# A minibinder against a DNA alkylation repair enzyme

Target: MDLAEIRKVLKKEANEKVKASFAKSILSAKKIYGVKVLALNNIAGKMKETNFNLVEKLWESKRFEEQLLAVKILGNFANKDPEQAIKLVEKFSKDISDWVVCDTLATQGIRKIAKTKQKEIFALSKKYISSKNLWQRRFAAVLLIELNRSGFDKKEIKKLAEKIKDDKEPYIKKAIIWLDKELKKY

Starting binder: SDEPFSAEEVDAVDTFIARVLPDPAVEEFRRAARAGRATADYVRRFLDELFGVGAFDFDPDNVTDVFRDL

The predicted pose of the binder on its target:
């Protein structure tokens, strides 16, 4: 599917009730179509080839579902060009405005390269763990969850997470609780 | 299906909603789960009430994968 075909589907699937729900629950700074996540997953599943140019165009639209779709497509093909994938993850991390895109980029976006790019992903977490930007701090914390799933050193994860243990932001507190739970499982 | 979710499935739902929902909403789910009422129909209604009808549609046969990722 190309960009025009994707946008035709997004406009067709747009629903005012879903749009209202996303506005209430996500609080994105981006414009929202109102497309069910299942429909976005179906579009991403139809992409059979690596197309990082398409991923960048979807991201640059600054529309919530296009950015979420960009991250899902990126994650599906990240292992086909890990160097380009990590560059895009770093670029996208600068323009996160909600928990859905934040967590998806930090999990699905890097999962296929988490093992082979552990050092780069940990460096990215280290870069943002003390950021003044709420979403960069949460992104940094959720990256540690995916690193833990990949077998990265738990001592290093816990050491870095100490920097946010007393964070006052609810989204950061919840990310720490989530990370602690994951560290106990794996 | 009206069958209560397994402990693993309950944990997947709990982990997902605890990432973002207020503590009273998470506790409401936990009470339902302890009472054996965390079924696919309950979880769907719970999420519909919180996020809107159909915002998080899911396959009840693949709960752990659905609630790990969006």
């Amino acid at each position: 599917m190309d960009l025009a075909e994707i946008r035709k589907v997004l406009k067709k699937e747009a629903n005012e009730k879903v749009k209202a729900s996303f506005a209430k629950s996500i609080l994105s700074a981006k414009k929202i179509y109102g497309v069910k996540v299942l429909a976005l997953n179906n579009i991403a599943g139809k992409m059979k080839e690596t197309n990082f140019n398409l991923v960048e165009k979807l991201w640059e639209s600054k529309r919530f579902e296009e950015q979420l779709l960009a991250v899902k497509i990126l994650g599906n093909f990240a292992n086909k060009d890990p160097e380009q994938a990590i560059k895009l993850v770093e670029k996208f991390s600068k323009d996160i405005s909600d928990w859905v895109v934040c967590d998806t980029l930090a999990t699905q976006g890097i999962r296929k390269i988490a093992k082979t790019k552990q050092k780069e992903i940990f460096a990215l977490s280290k870069k943002y763990i003390s950021s003044k930007n709420l979403w960069q701090r949460r992104f940094a914390a959720v990256l540690l969850i995916e690193l833990n799933r990949s077998g990265f050193d738990k001592k290093e994860i816990k050491k870095l997470a100490e920097k946010i243990k007393d964070d006052k932001e609810p989204y950061i507190k919840k990310a720490i609780i989530w990370l602690d739970k994951e560290l106990k499982k794996y | 299906s009206d069958e209560p979710f397994s402990a693993e499935e309950v944990d997947a739902v709990d982990t997902f909603i605890a990432r973002v929902l207020p503590d009273p909403a998470v506790e409401e789910f936990r009470r339902a789960a302890r009472a054996g009422r965390a079924t696919a129909d309950y979880v769907r209604r719970f999420l519909d009430e919180l996020f809107g009808v159909g915002a998080f549609d899911f396959d009840p046969d693949n709960v752990t994968d659905v609630f790990r990722d969006l």

The target is a DNA alkylation repair enzyme from the Parcubacteria group, possibly a single domain of it. Its mostly helical site mixes aromatic residues (F22, W99, Y171, W178) with basic ones (K72, R111, R138, K174, K181, K185) and the acidic D103. The 70-residue binder meets it with helix 1, its loops and its C-terminal end.

All structures and binding outcomes here are computed, and none has been measured. Each mutant is compared with the parent sequence, meaning the best design so far. Swaps are always made in the binder.

## 1. R19D

Benchmarked against the parent sequence, R19D ranks far lower for predicted binding. The binder's R19, in helix 1, forms a salt bridge with target D103, packs against W178 and makes a backbone hydrogen bond to R138, despite their like charges. The mutant cannot be placed reliably on the target. Aspartate probably lacks the reach to cover W178 and turns attraction to D103 into repulsion.

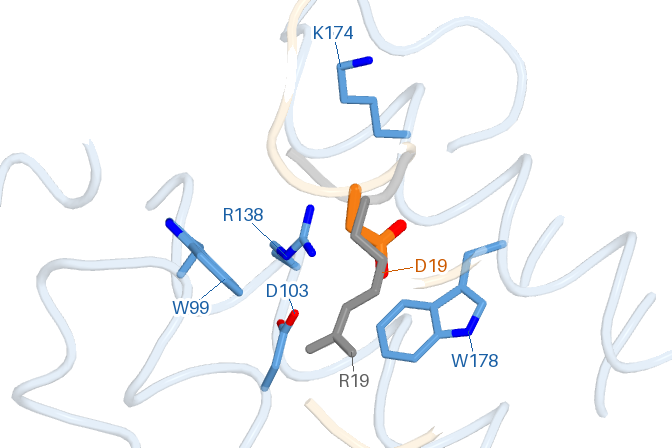
R19D laid onto the parent's pose near W99, D103, R138, K174 and W178, with the old side chain gray, the new one orange and target residues blue. In every panel, a dashed line is a polar contact in that particular model; some don't hold up in repeat predictions, and the text doesn't count them.

## 2. L21W

In silico, the affinity of L21W declines relative to the parent sequence. This loop position keeps its backbone hydrogen bond to target K174, the new indole rests against S25, and the binder's R19 gains packing with D103. The contacts do not explain the decline, but they show that added contact need not help.

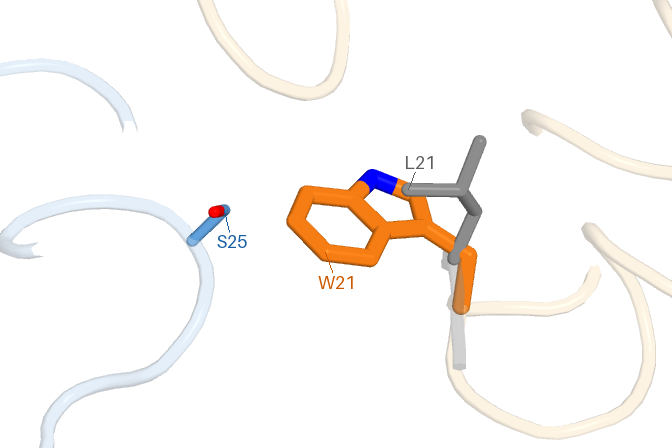
L21W beside target S25.

## 3. F16L

The predicted effect of F16L on binding is a large reduction. The binder's F16, in helix 1, lies against target W99, whereas the mutant has no dependable bound arrangement. Leucine is also hydrophobic, so the indole probably needs the broad, flat face of an aromatic partner.

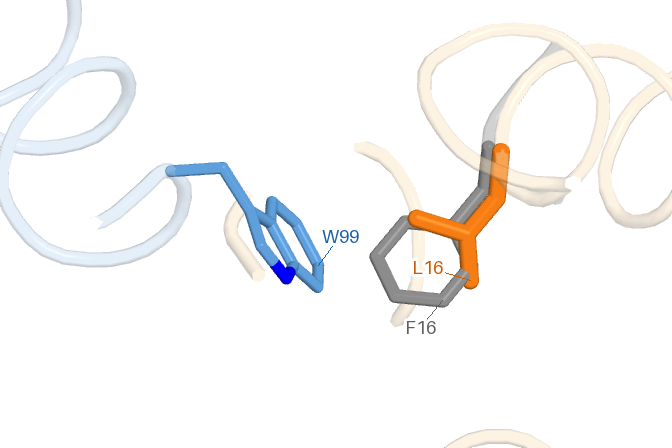
F16L beside target W99.

## 4. R68M and L70I

With R68M and L70I, the modelled grip on the target loosens. In helix 4, methionine removes a positive charge near target R111 and R149 and only grazes R149. At the terminus, isoleucine retains leucine's backbone hydrogen bonds to K72 and Q108 and its contact with W99, adding V37 and V100. Both swaps look chemically reasonable, and the contacts do not reveal which is costly.

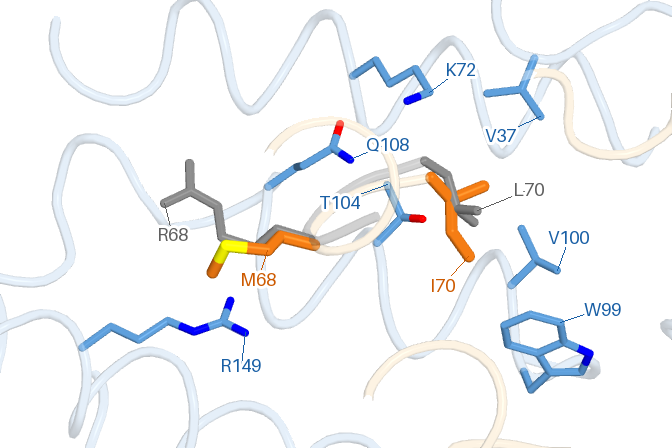
R68M and L70I among target V37, K72, W99, V100, T104, Q108 and R149.

## 5. L21E

Given L21E, the mutant is expected to fall far short of the parent sequence in binding. The binder's L21 meets target K174 through its backbone, and although glutamate might seem to suit a lysine, no convincing complex emerges. With tryptophan also losing here, leucine may be helping to shape the loop.

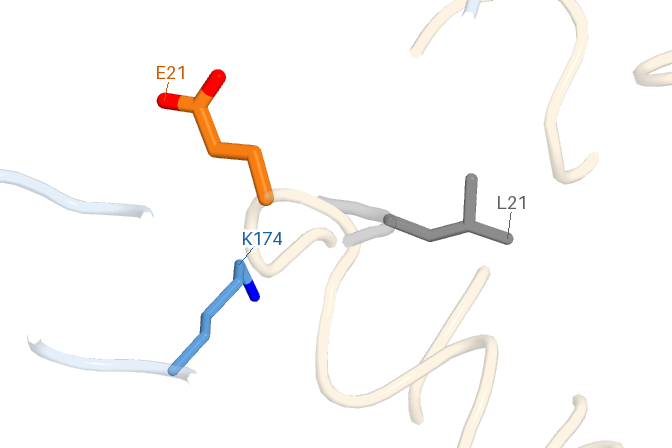
L21E laid onto the parent's pose beside target K174.

## 6. V20Q and A55Y

If the binder takes on V20Q and A55Y, its predicted engagement with the target is severely impaired. In the parent's loops, V20 packs against target W99 and A55 against F22, while the mutant's placement is uncertain. Glutamine brings a polar group to a hydrophobic contact, and tyrosine may crowd the space alanine fills. Either could be responsible.

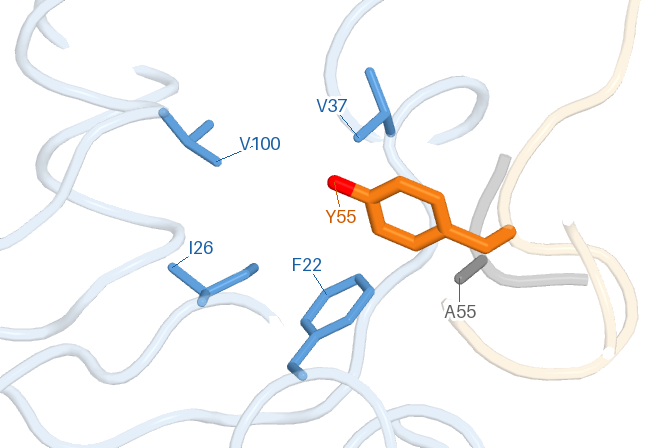
A55Y near target F22, I26, V37 and V100.

## 7. F51L and D69N

Set against the parent sequence, the F51L and D69N mutant ranks lower for predicted binding. Position 51, in helix 3, only brushes target S21 and S25 with either side chain. In helix 4, D69's salt bridge to target R111 becomes a neutral hydrogen bond, and N69 makes backbone hydrogen bonds to N41, K72 and Q108.

The binder's L70 loses its bond to K72 but gains packing with V37, and its V53 gains a backbone bond to S21. Losing the charge pair is a plausible cost, though F51L may contribute.

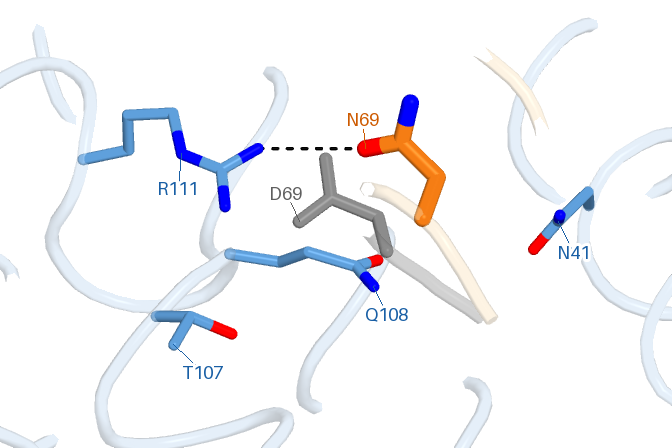
D69N among target N41, T107, Q108 and R111.

## 8. D11N and R68V

With D11N and R68V, computed affinity drops below that of the parent sequence. The binder's D11, in helix 1, forms salt bridges with target K181 and K185, while its R68 sits near the like charges of R111 and R149. The mutant yields no trustworthy pose. Neutralizing D11 may cost more than removing R68's charge saves, but the swaps cannot be separated.

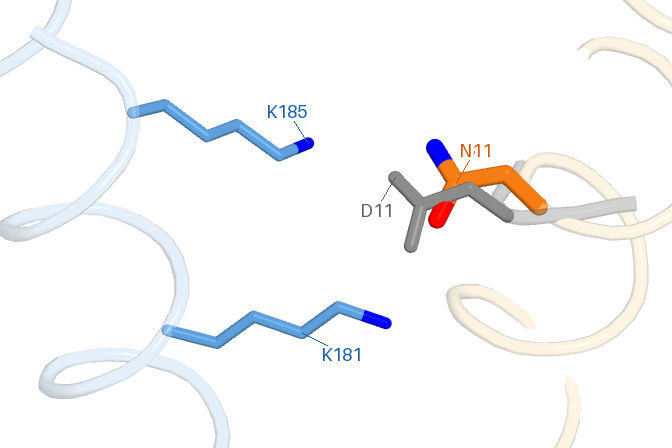
D11N beside target K181 and K185.

## 9. D11L

The effect of D11L alone is a reduction in predicted binding. The salt bridges to target K181 and K185 disappear, leucine finds no lasting partner, and the binder's T15 loses its hydrogen bond to K181. This isolates position 11 and suggests that the lysines favor a carboxylate there.

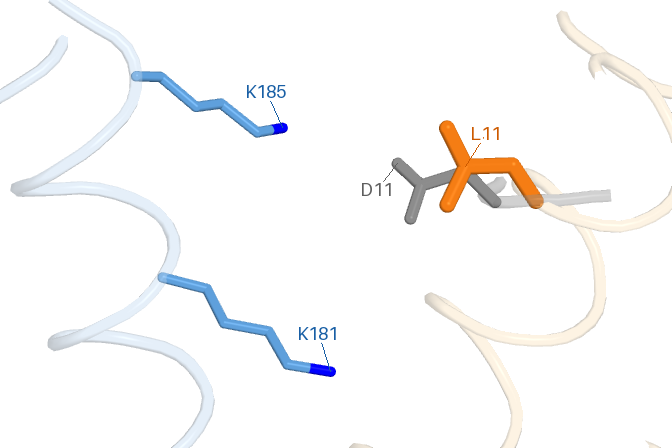
D11L beside target K181 and K185.

## 10. R19S

The modelled grip of R19S on the target loosens. Serine keeps the backbone hydrogen bond to target R138 and some packing against W178, but gives up the D103 salt bridge. Elsewhere in the binder, D11 loses its pairing with K185, while T15, L50 and F51 gain contacts with K181, S25 and W99, respectively.

The setback is milder than with aspartate. This fits the idea that losing the attraction to D103 hurts and reversing it hurts more.

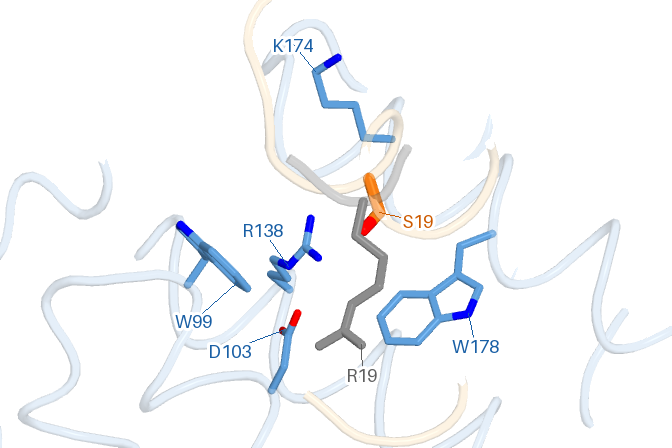
R19S among target W99, D103, R138, K174 and W178.

## 11. T15R and L70R

Given T15R and L70R, binding is expected to fall well short of the parent sequence. The binder's T15 hydrogen bonds to target K181, and its L70 packs against W99 while bonding through the backbone to K72 and Q108. The mutant has no credible docked position. Both arginines add positive charge near lysines, so repulsion is plausible, though neither is tested alone.

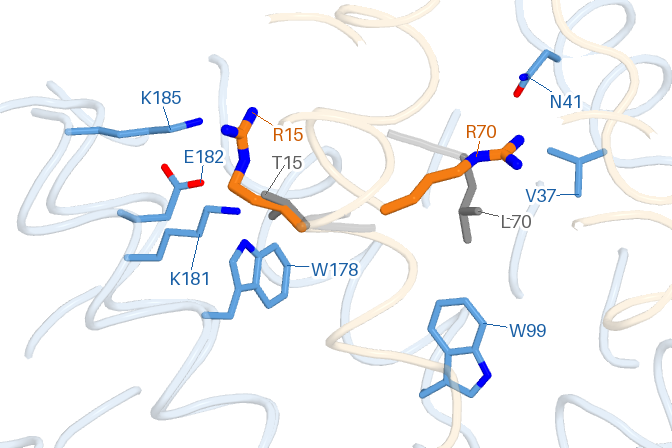
T15R and L70R laid onto the parent's pose near target V37, N41, W99, W178, K181, E182 and K185.

## 12. L50Q

If the binder takes on L50Q, its predicted engagement with the target is greatly enhanced, and this mutant becomes the parent sequence. Neither leucine nor glutamine at this helix 3 position holds a steady target contact. Nearby, however, the binder's F51 and V53 gain backbone hydrogen bonds to target S25 and S21, respectively, and farther off R19 gains packing with D103.

The benefit appears indirect: glutamine may let the end of helix 3 and the following loop settle against the target.

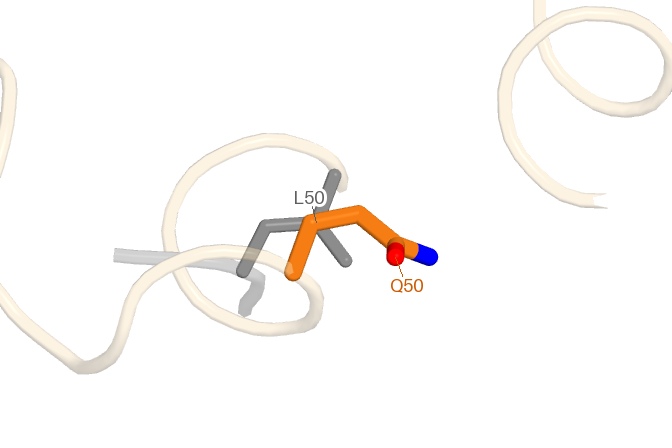
L50Q, with no target residue close enough to be drawn.

## 13. V53P and V66T

Benchmarked against the new parent sequence, the V53P and V66T mutant ranks higher for predicted binding, and both swaps are kept. Proline preserves the loop's backbone hydrogen bond to target S21 and adds packing against K17. In helix 4, threonine just reaches L38, where valine has no stable contact.

The binder's D69 gains a backbone bond to Q108, while its L70 gains packing with V37 and loses a backbone bond to N41. Proline may stiffen the loop in a useful shape, but the gain belongs to the pair.

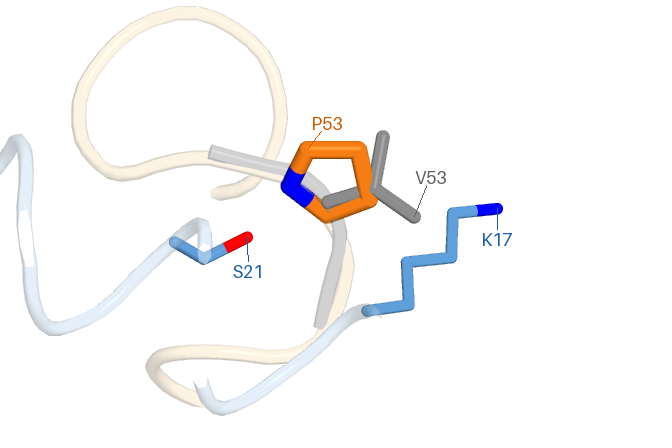
V53P beside target K17 and S21.

## 14. I17A and A18I

In silico, I17A with A18I improves affinity over the parent sequence, and both swaps carry forward. Position 17 in helix 1 has no persistent target contact before or after. A18 only skims target K174, whereas I18 makes a backbone hydrogen bond to it and packs against I177, W178 and K181. The binder's D11 also gains a backbone bond to K181, and its R19 gains packing with W99.

Together the swaps move hydrophobic bulk toward the target. This probably explains the gain, although A18I is not tested alone.

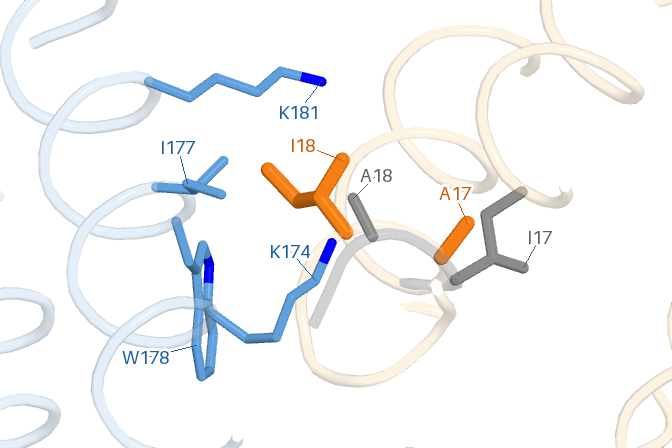
I17A and A18I near target K174, I177, W178 and K181.

## 15. D11W and F51D

The predicted effect of D11W and F51D is a large reduction in binding. Tryptophan lies against target K181 and K185 but forfeits aspartate's salt bridges and backbone bond. The binder's F51, which by now packs against S25 and W99 and bonds to S25 through its backbone, gives way to an aspartate with only a backbone bond to S21.

Elsewhere in the binder, I18 leaves W178, R19 loses W99 and R138, and R30 approaches the like charge of K181. New packing by T15 on K181 and F56 on F22 does not compensate. Lost charge pairing and lost aromatic contact may both contribute.

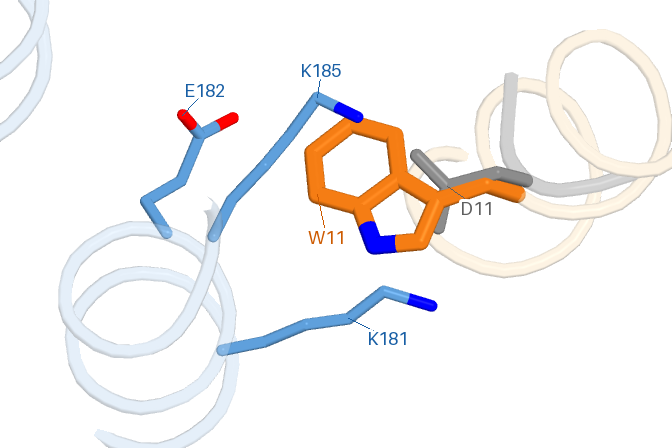
D11W beside target K181, E182 and K185.

## What this target wants from a binder

The best design is the mutant from trial 14, carrying I17A, A18I, L50Q, V53P and V66T. Its interface is modelled with confidence, and it is predicted to bind far better than the starting design.

Final binder: SDEPFSAEEVDAVDTFAIRVLPDPAVEEFRRAARAGRATADYVRRFLDEQFGPGAFDFDPDNVTDTFRDL

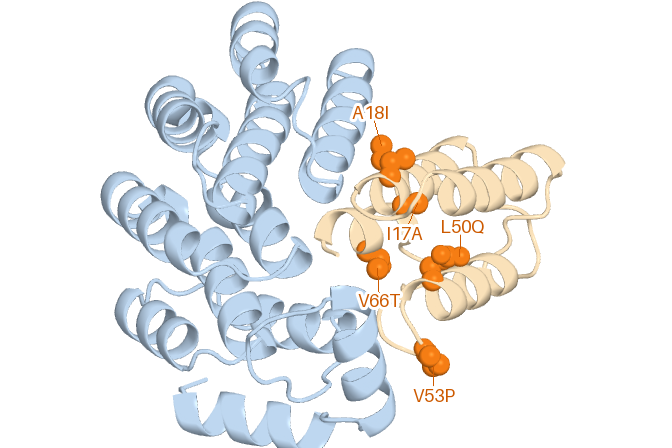
The final complex, with the target pale blue, the binder pale orange and the side chains that differ from the start as orange spheres.

The predictions favor a hydrophobic center built around target W99, which the binder covers with F16, R19, V20, F51 and F56. Single swaps support an aromatic ring at position 16, arginine at 19 to pair with target D103, and leucine at 21. Paired swaps suggest a branched hydrophobic residue at 18, facing target I177 and W178, and keeping alanine at 55 against F22.

Around that center, the models favor acidic side chains facing the target's basic ones: binder D11 with K181 and K185, D14 with K181, D23 with K174, and D69 with R111. Of these, only D11 is tested alone. Glutamine at 50 and, less certainly, proline at 53 appear to support backbone bonding to target S21 and S25.

The predictions argue against acids at binder positions 19 and 21, and against trading D11's charge for hydrophobic bulk. More tentatively, they disfavor arginine at 15 or 70 and polar replacements for V20 or F51.